# Side-chain changes in a nanobody designed against NusB

The target was the transcription antitermination factor NusB from Myxococcia.

Target sequence: MKKKRTAEERLRAAAIVKLKYELDTGRLDEAFRSIYQGVLADLGLKEPEVDRFISENRDALLKICRNDG

Starting nanobody, numbered sequentially like the target: QVQLQESGGGLVQAGGSLRLSCAASGNTSNIYAVGWYRQAPGKERELVASIIKNGNTNYADSVKGRFTISRDNAKNTVYLQMNSLKPEDTAVYYCAALAIGDSPGYGGGFYAAYYWGQGTQVTVSS

Structure prediction before any mutation:
């Protein structure tokens, strides 16, 4: 059976994309936003809900992003 | 796991051209996007060009009209054609892949991760 992705799983993936990019480059530039908008559309997410998820889970997400190298 | 290997860097005179290659190996099926980044000494790493799985491309303003990103899916390779090179293009160029999808070996479940090459030096002399 095909596994359905929960909202939390999709939010975490989008959050990692944004945070890891910012950690690696120091900024969120316009070239990144083209990638990110595509990711959000494919995951069925809006930017404010991902930003809220980041604010609520920042420490845990940063640990994931830094431990991934 | 995805491994990326850059090639094609070197020394070139201003006005010249180089073509960088980024060959991907390993679990490439979940690659969502590939980007070329560059970092000059004392500066932050910046995204130069990207191509996503649907074929859409994007470029930093500083390279528009001079650089072209392209992809050969049969070879799992992404290219950066750099024309009209300027001294300010001097940097280490990194290929990076964004993978989004199921990760059987990374704690399981749905994930996103970036994979980076080791970089290739581009030096543009006056």
């Amino acid at each position: 059976m095909k596994k359905k992705r929960t909202a939390e799983e999709r939010l975490r993936a989008a959050a990692i994309v944004k945070l890891k990019y910012e950690l690696d480059t120091g900024r969120l530039d316009e070239a990144f936003r083209s990638i990110y908008q595509g990711v959000l559309a494919d995951l069925g997410l809006k930017e404010p809900e991902v930003d809220r998820f980041i604010s609520e889970n920042r420490d845990a997400l940063l640990k994931i992003c830094r431990n991934d190298g | 796991q995805v491994q990326l290997q850059e090639s094609g860097g070197g020394l070139v005179q201003a006005g010249g051209s180089l073509r960088l290659s980024c060959a991907a190996s390993g679990n490439t099926s979940n690659i969502y996007a590939v980007g070329w980044y560059r970092q000059a000494p004392g500066k932050e790493r910046e995204l130069v060009a990207s191509i996503i799985k649907n074929g859409n491309t994007n470029y930093a303003d500083s390279v528009k009209g001079r650089f072209t990103i392209s992809r050969d899916n049969a070879k799992n390779t992404v290219y950066l054609q750099m024309n009209s090179l300027k001294p300010e293009d001097t940097a280490v160029y990194y290929c990076a892949a964004l993978a989004i999808g199921d990760s059987p070996g990374y704690g399981g479940g749905f994930y996103a991760a970036y994979y980076w090459g080791q970089g290739t030096q581009v030096t543009v002399s006056s």

All structures and outcomes described here were computed, and none was measured experimentally.

## 1. Round one: F110I

Predicted binding to the target under F110I was impaired. In the binder's CDR3, F110 had rested against target R5, E9, R10, A13 and L43, whereas isoleucine reached only R5 and A13. Binder Y114 also lost its hydrogen bond to the target's V17 backbone. A broad ring probably covered this patch better than a short, branched chain.

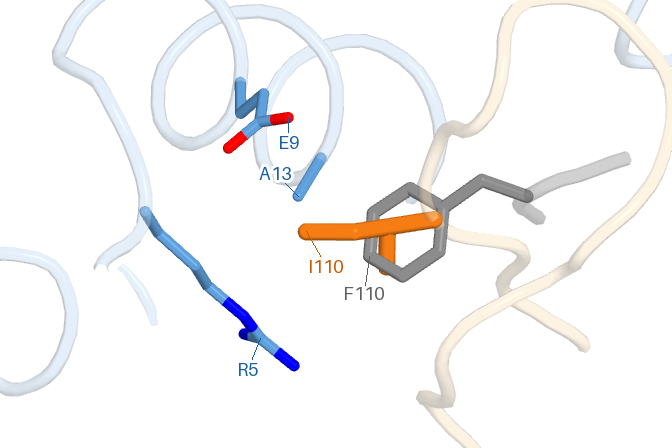
F110I beside target R5, E9 and A13, with the old side chain gray, the new one orange and target residues blue. Only one of the repeated predictions is pictured each time, with dashes for its possible hydrogen bonds; a bond that most other predictions lack is treated as absent in the text.

## 2. Round two: Y106N

Here Y106N, in CDR3, was examined, and modelled binding was essentially unaffected. The tyrosine had only grazed target I64 and D68, and asparagine made no lasting contact, so there was apparently little to lose. The starting design remained the running best.

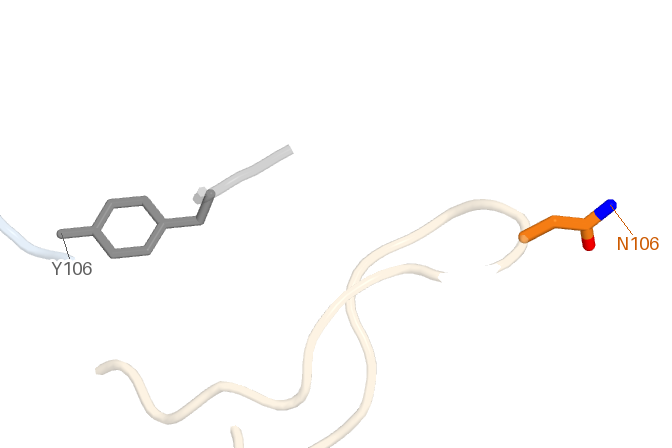
Y106N, with no target residue near enough to be drawn.

## 3. Round three: I100W + A112V + Y114G

The binder's CDR3 received I100W + A112V + Y114G, and the predicted outcome was a steep decline. Previously, I100 had touched target V17 and V39, A112 had met A13 and I16, and Y114 had lain against V17, K20 and Y21. The variant could not be placed reliably, so crowding by the larger residues and loss of the tyrosine ring were both unproven possibilities.

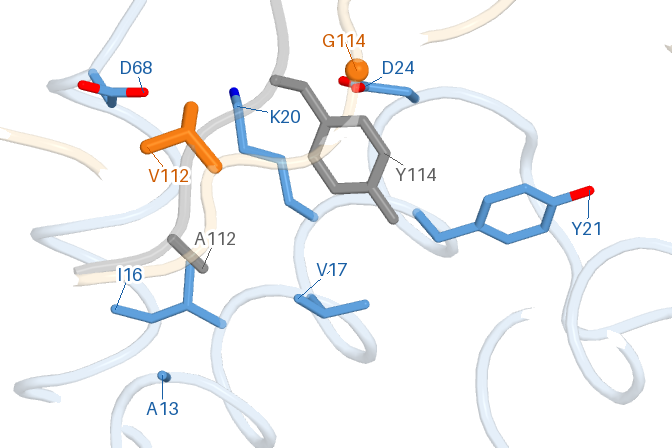
A112V + Y114G near target A13, I16, V17, K20, Y21, D24 and D68.

## 4. Round four: Y32M + S50D + I52N

Against the target, Y32M + S50D + I52N made for a worse predicted binder. In CDR1, Y32 had hydrogen-bonded to target D42 and the backbone of G38 and V39. In CDR2, S50 had touched target I35, which I52 brushed. Polar groups beside that hydrophobic residue may have been costly, but the variant's placement was uncertain and no change could be singled out.

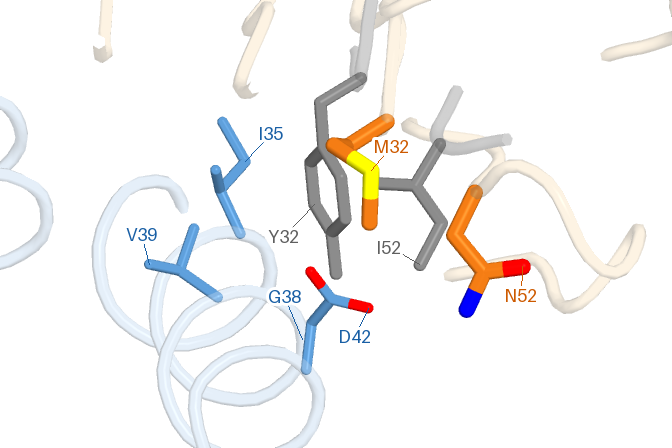
Y32M + I52N near target I35, G38, V39 and D42.

## 5. Round five: I52F

For the I52F variant, computed binding was impaired. Phenylalanine made fuller contact with target I35 than isoleucine had, but binder A112 lost target I16, and binder Y114 lost its bond to the V17 backbone. The bulky ring may have won its local contact by displacing CDR3.

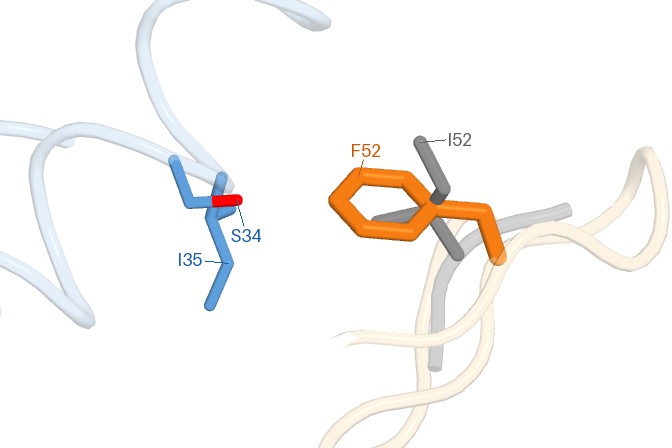
I52F beside target S34 and I35.

## 6. Round six: Y32F

Under Y32F, predicted binding was improved, and this variant became the running best. Removing the hydroxyl ended the hydrogen bonds at this position, but the ring lay against target G38, V39 and D42. Binder G108 gained a backbone hydrogen bond to target K3, while binder W116 lost its bond to D24. The hydroxyl's bonds may not have repaid the cost of taking it out of water.

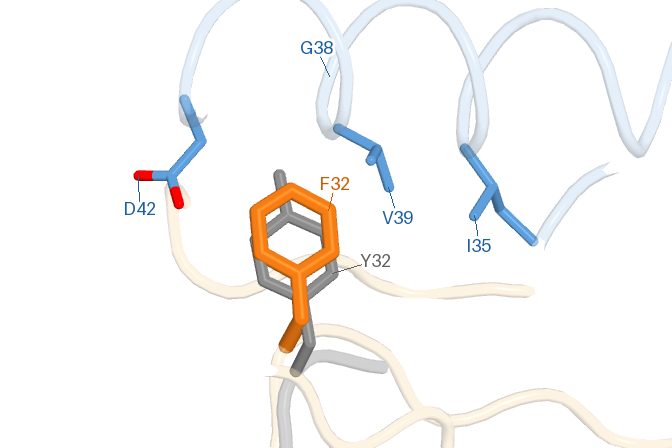
Y32F near target I35, G38, V39 and D42.

## 7. Round seven: Y114W

Y114W was examined next and left expected binding about the same. Tryptophan preserved the hydrogen bond to the target's V17 backbone and extended from V17 and K20 to target Y21, F32 and I35. However, binder framework residues Y37 and L47 both lost target Y21, so gains and losses seemingly cancelled. Tyrosine was retained.

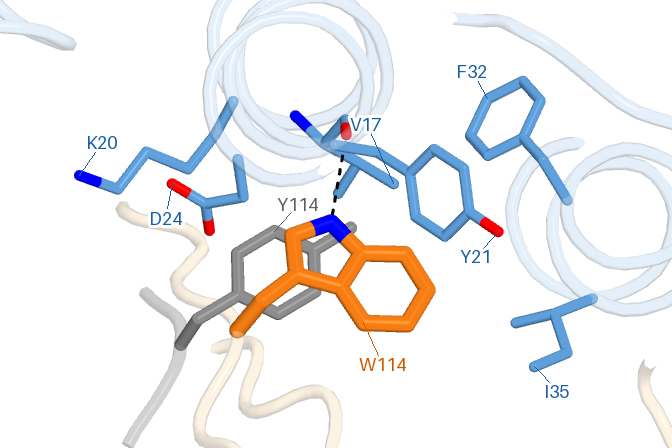
Y114W among target V17, K20, Y21, D24, F32 and I35.

## 8. Round eight: K53S + G109Y + F110Y

The changes K53S + G109Y + F110Y brought a decline in predicted binding. Serine gave up the salt bridge from binder K53, in CDR2, to target D42. Binder Y109 reached target R12 where glycine had made no regular contact, and Y110 hydrogen-bonded to R5 but lost E9, R10 and L43. The whole binder also shifted, leaving the individual contributions unresolved.

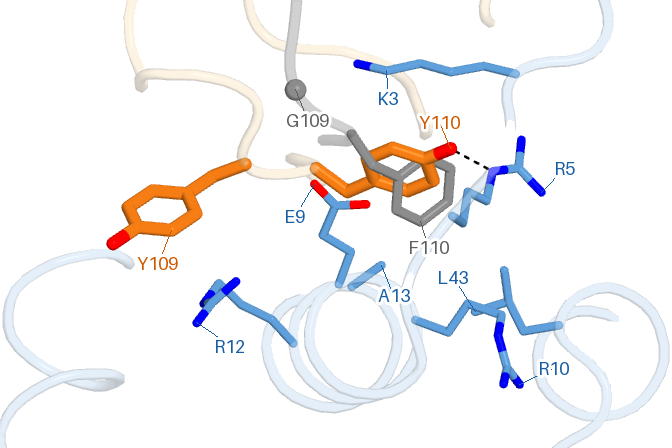
G109Y + F110Y near target K3, R5, E9, R10, R12, A13 and L43.

## 9. Round nine: K53T + F110S + Y114F

K53T + F110S + Y114F made for a far worse binder in the model. Together they removed the charge that paired with target D42, the ring spanning target R5 to L43, and the hydroxyl of a tyrosine bonded to the V17 backbone. No dependable arrangement emerged, although round one made the loss of F110 a plausible contributor.

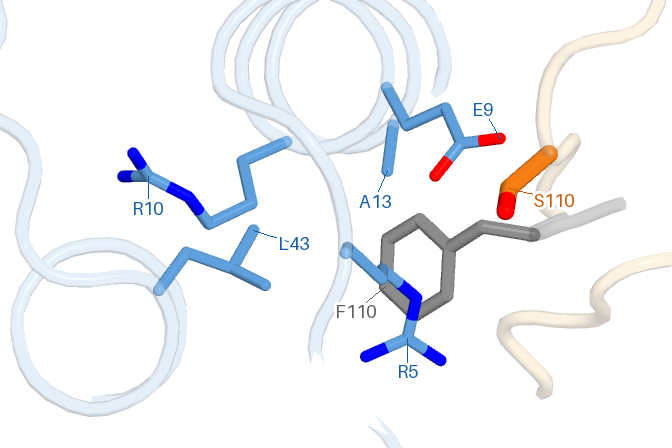
F110S near target R5, E9, R10, A13 and L43.

## 10. Round ten: L98V

Predicted binding of the L98V variant was impaired. Both residues at this CDR3 position touched target V17, but with valine the hydrogen bonds from binder G108 to K3 and from binder Y114 to V17 disappeared. Leucine's length and shape may have helped to seat the loop.

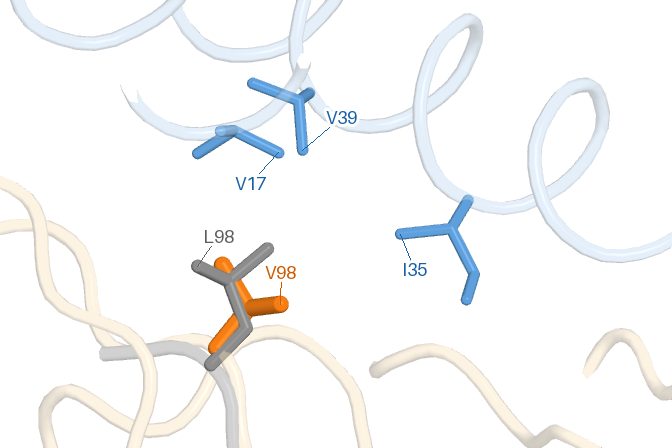
L98V beside target V17, I35 and V39.

## 11. Round eleven: F32L + I52T + L98I

Modelled binding under F32L + I52T + L98I was weakened. Binder L32 kept target V39 but exchanged G38 and D42 for L43, T52 left I35 and hydrogen-bonded to D42, and I98 added I35 to V17. The binder shifted, gaining backbone bonds to D42 while its framework lost target Y21 and T25. The new polar contacts apparently did not compensate.

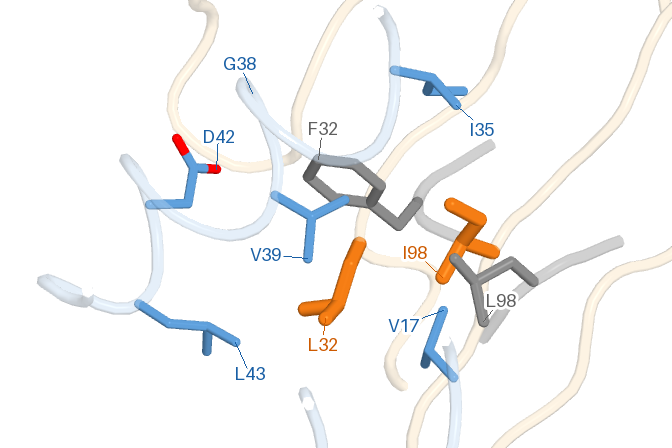
F32L + L98I near target V17, I35, G38, V39, D42 and L43.

## 12. Round twelve: K53S

Here K53S was examined alone, and it diminished predicted binding. Short and uncharged, serine could not replace the lysine's salt bridge to target D42. Binder Y37 also lost target T25, and binder G108 lost K3. The result suggested that a positive charge suited this position, and that its removal had contributed in round eight.

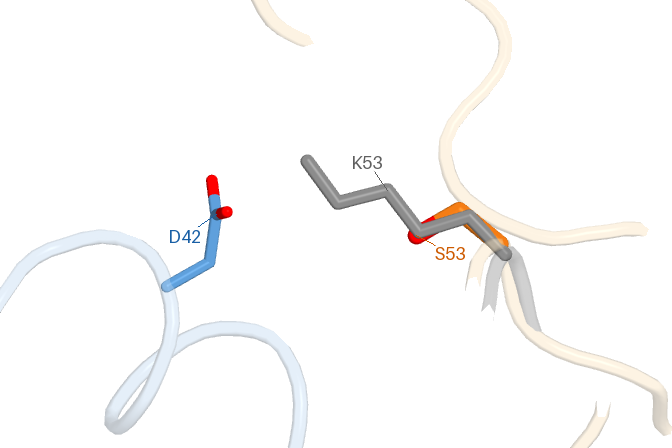
K53S beside target D42.

## 13. Round thirteen: N58D

The change N58D was made in CDR2, and the computed outcome was an improvement that gave a new running best. Asparagine had simply touched target S34. Aspartate also reached A31 and hydrogen-bonded to both the side chain and backbone of S34, plausibly because a carboxylate is a stronger acceptor than an amide.

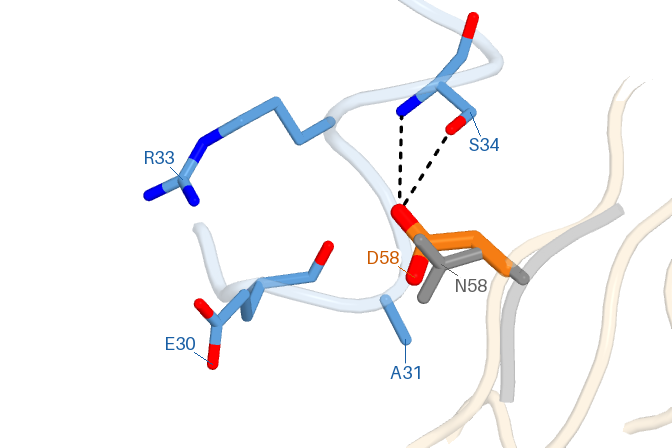
N58D near target E30, A31, R33 and S34.

## 14. Round fourteen: I52L + I100L + A113H

I52L + I100L + A113H made for a better predicted binder and were all carried forward. The leucines maintained the isoleucines' contacts, L52 with target I35 and L100 with V39. In CDR3, H113 hydrogen-bonded to target D68, which alanine had not engaged, while binder D58 lost its side-chain bond to S34 and F110 lost R10. The histidine bond was the most visible gain, but its effect was not isolated.

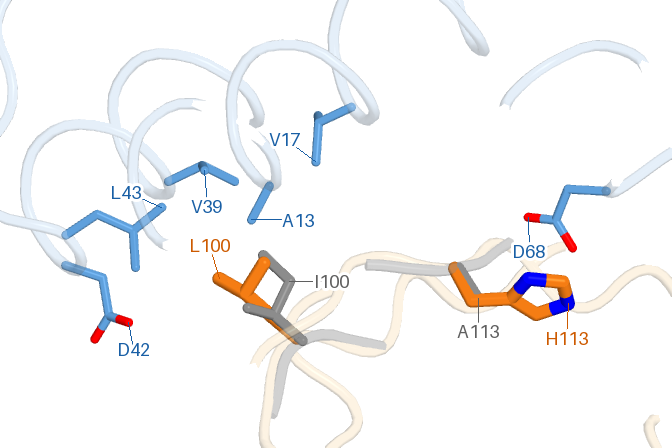
I100L + A113H near target A13, V17, V39, D42, L43 and D68.

## 15. Round fifteen: L52I + G109A + Y114A

In the L52I + G109A + Y114A variant, expected binding was severely impaired. Binder I52 still met target I35, and A109 lost only glycine's faint contact with E9. A114, however, gave up both the hydrogen bond to V17 and the contacts with V17 and K20. This seemed the likeliest cause, although the accompanying changes prevented a firm assignment.

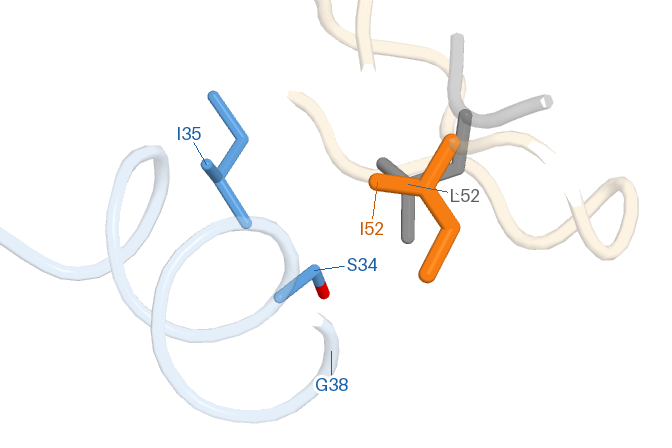
L52I beside target S34, I35 and G38.

## 16. Round sixteen: D102Q + G107E + H113V

Predicted binding under D102Q + G107E + H113V, all in CDR3, was greatly impaired. Neither residue at binder position 102 held the target, E107 merely skimmed target K3 where glycine had made no contact, and V113 lost the hydrogen bond to D68. These contacts did not fully explain so large a fall, since earlier designs had managed without that bond.

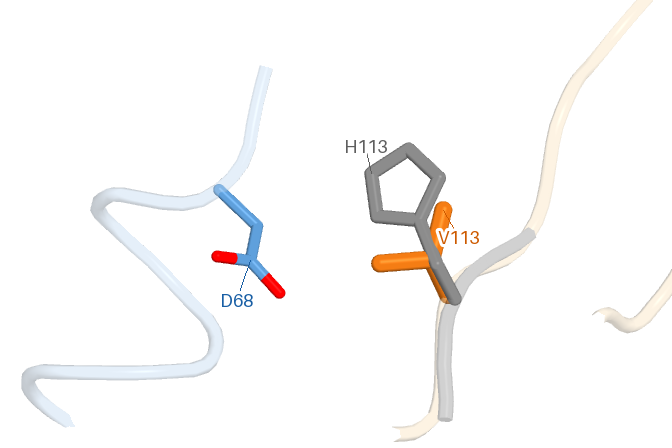
H113V beside target D68.

## 17. The final design and the target's preferences

The best design overall came from round fourteen and carried Y32F + I52L + N58D + I100L + A113H. It was predicted to bind far better than the starting nanobody, with a confidently modelled interface.

Final sequence: QVQLQESGGGLVQAGGSLRLSCAASGNTSNIFAVGWYRQAPGKERELVASILKNGNTDYADSVKGRFTISRDNAKNTVYLQMNSLKPEDTAVYYCAALALGDSPGYGGGFYAHYYWGQGTQVTVSS

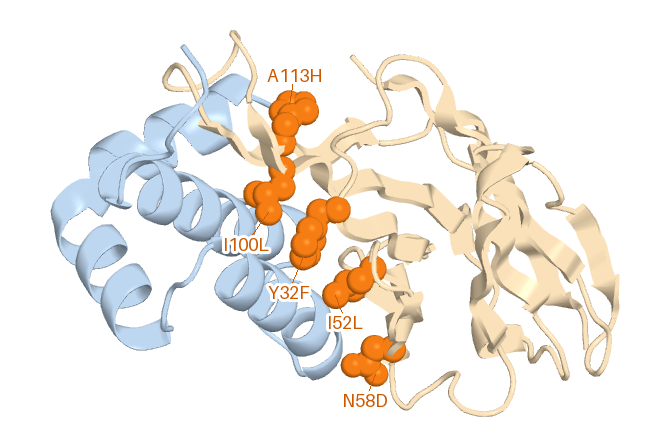
The final complex, with the target pale blue, the binder pale orange and the side chains changed from the start as orange spheres.

The predictions favored aromatic and aliphatic side chains against the target's helices. Binder position 110 preferred phenylalanine over target R5, E9, A13 and L43, and position 32 preferred it over G38, V39 and D42. Position 114 accepted tyrosine or tryptophan, each bonding to the V17 backbone. Leucines at 52, 98 and 100 met target I35, V17 and V39, respectively. Binder Y37 and L47 covered target Y21, and binder E44 paired with R27, although these framework positions were never varied.

Among polar residues, the predictions favored aspartate at binder position 58 beside target S34 and, less certainly, histidine at 113 facing D68. Lysine at 53 was preferred to serine, although its salt bridge was not among the final contacts.

The models argued against shrinking binder positions 110 or 98, placing phenylalanine at 52 and, on the evidence of combined changes, removing the ring at 114. Added contacts brought no predicted benefit in variants that also loosened the binder's hold on target V17 or Y21.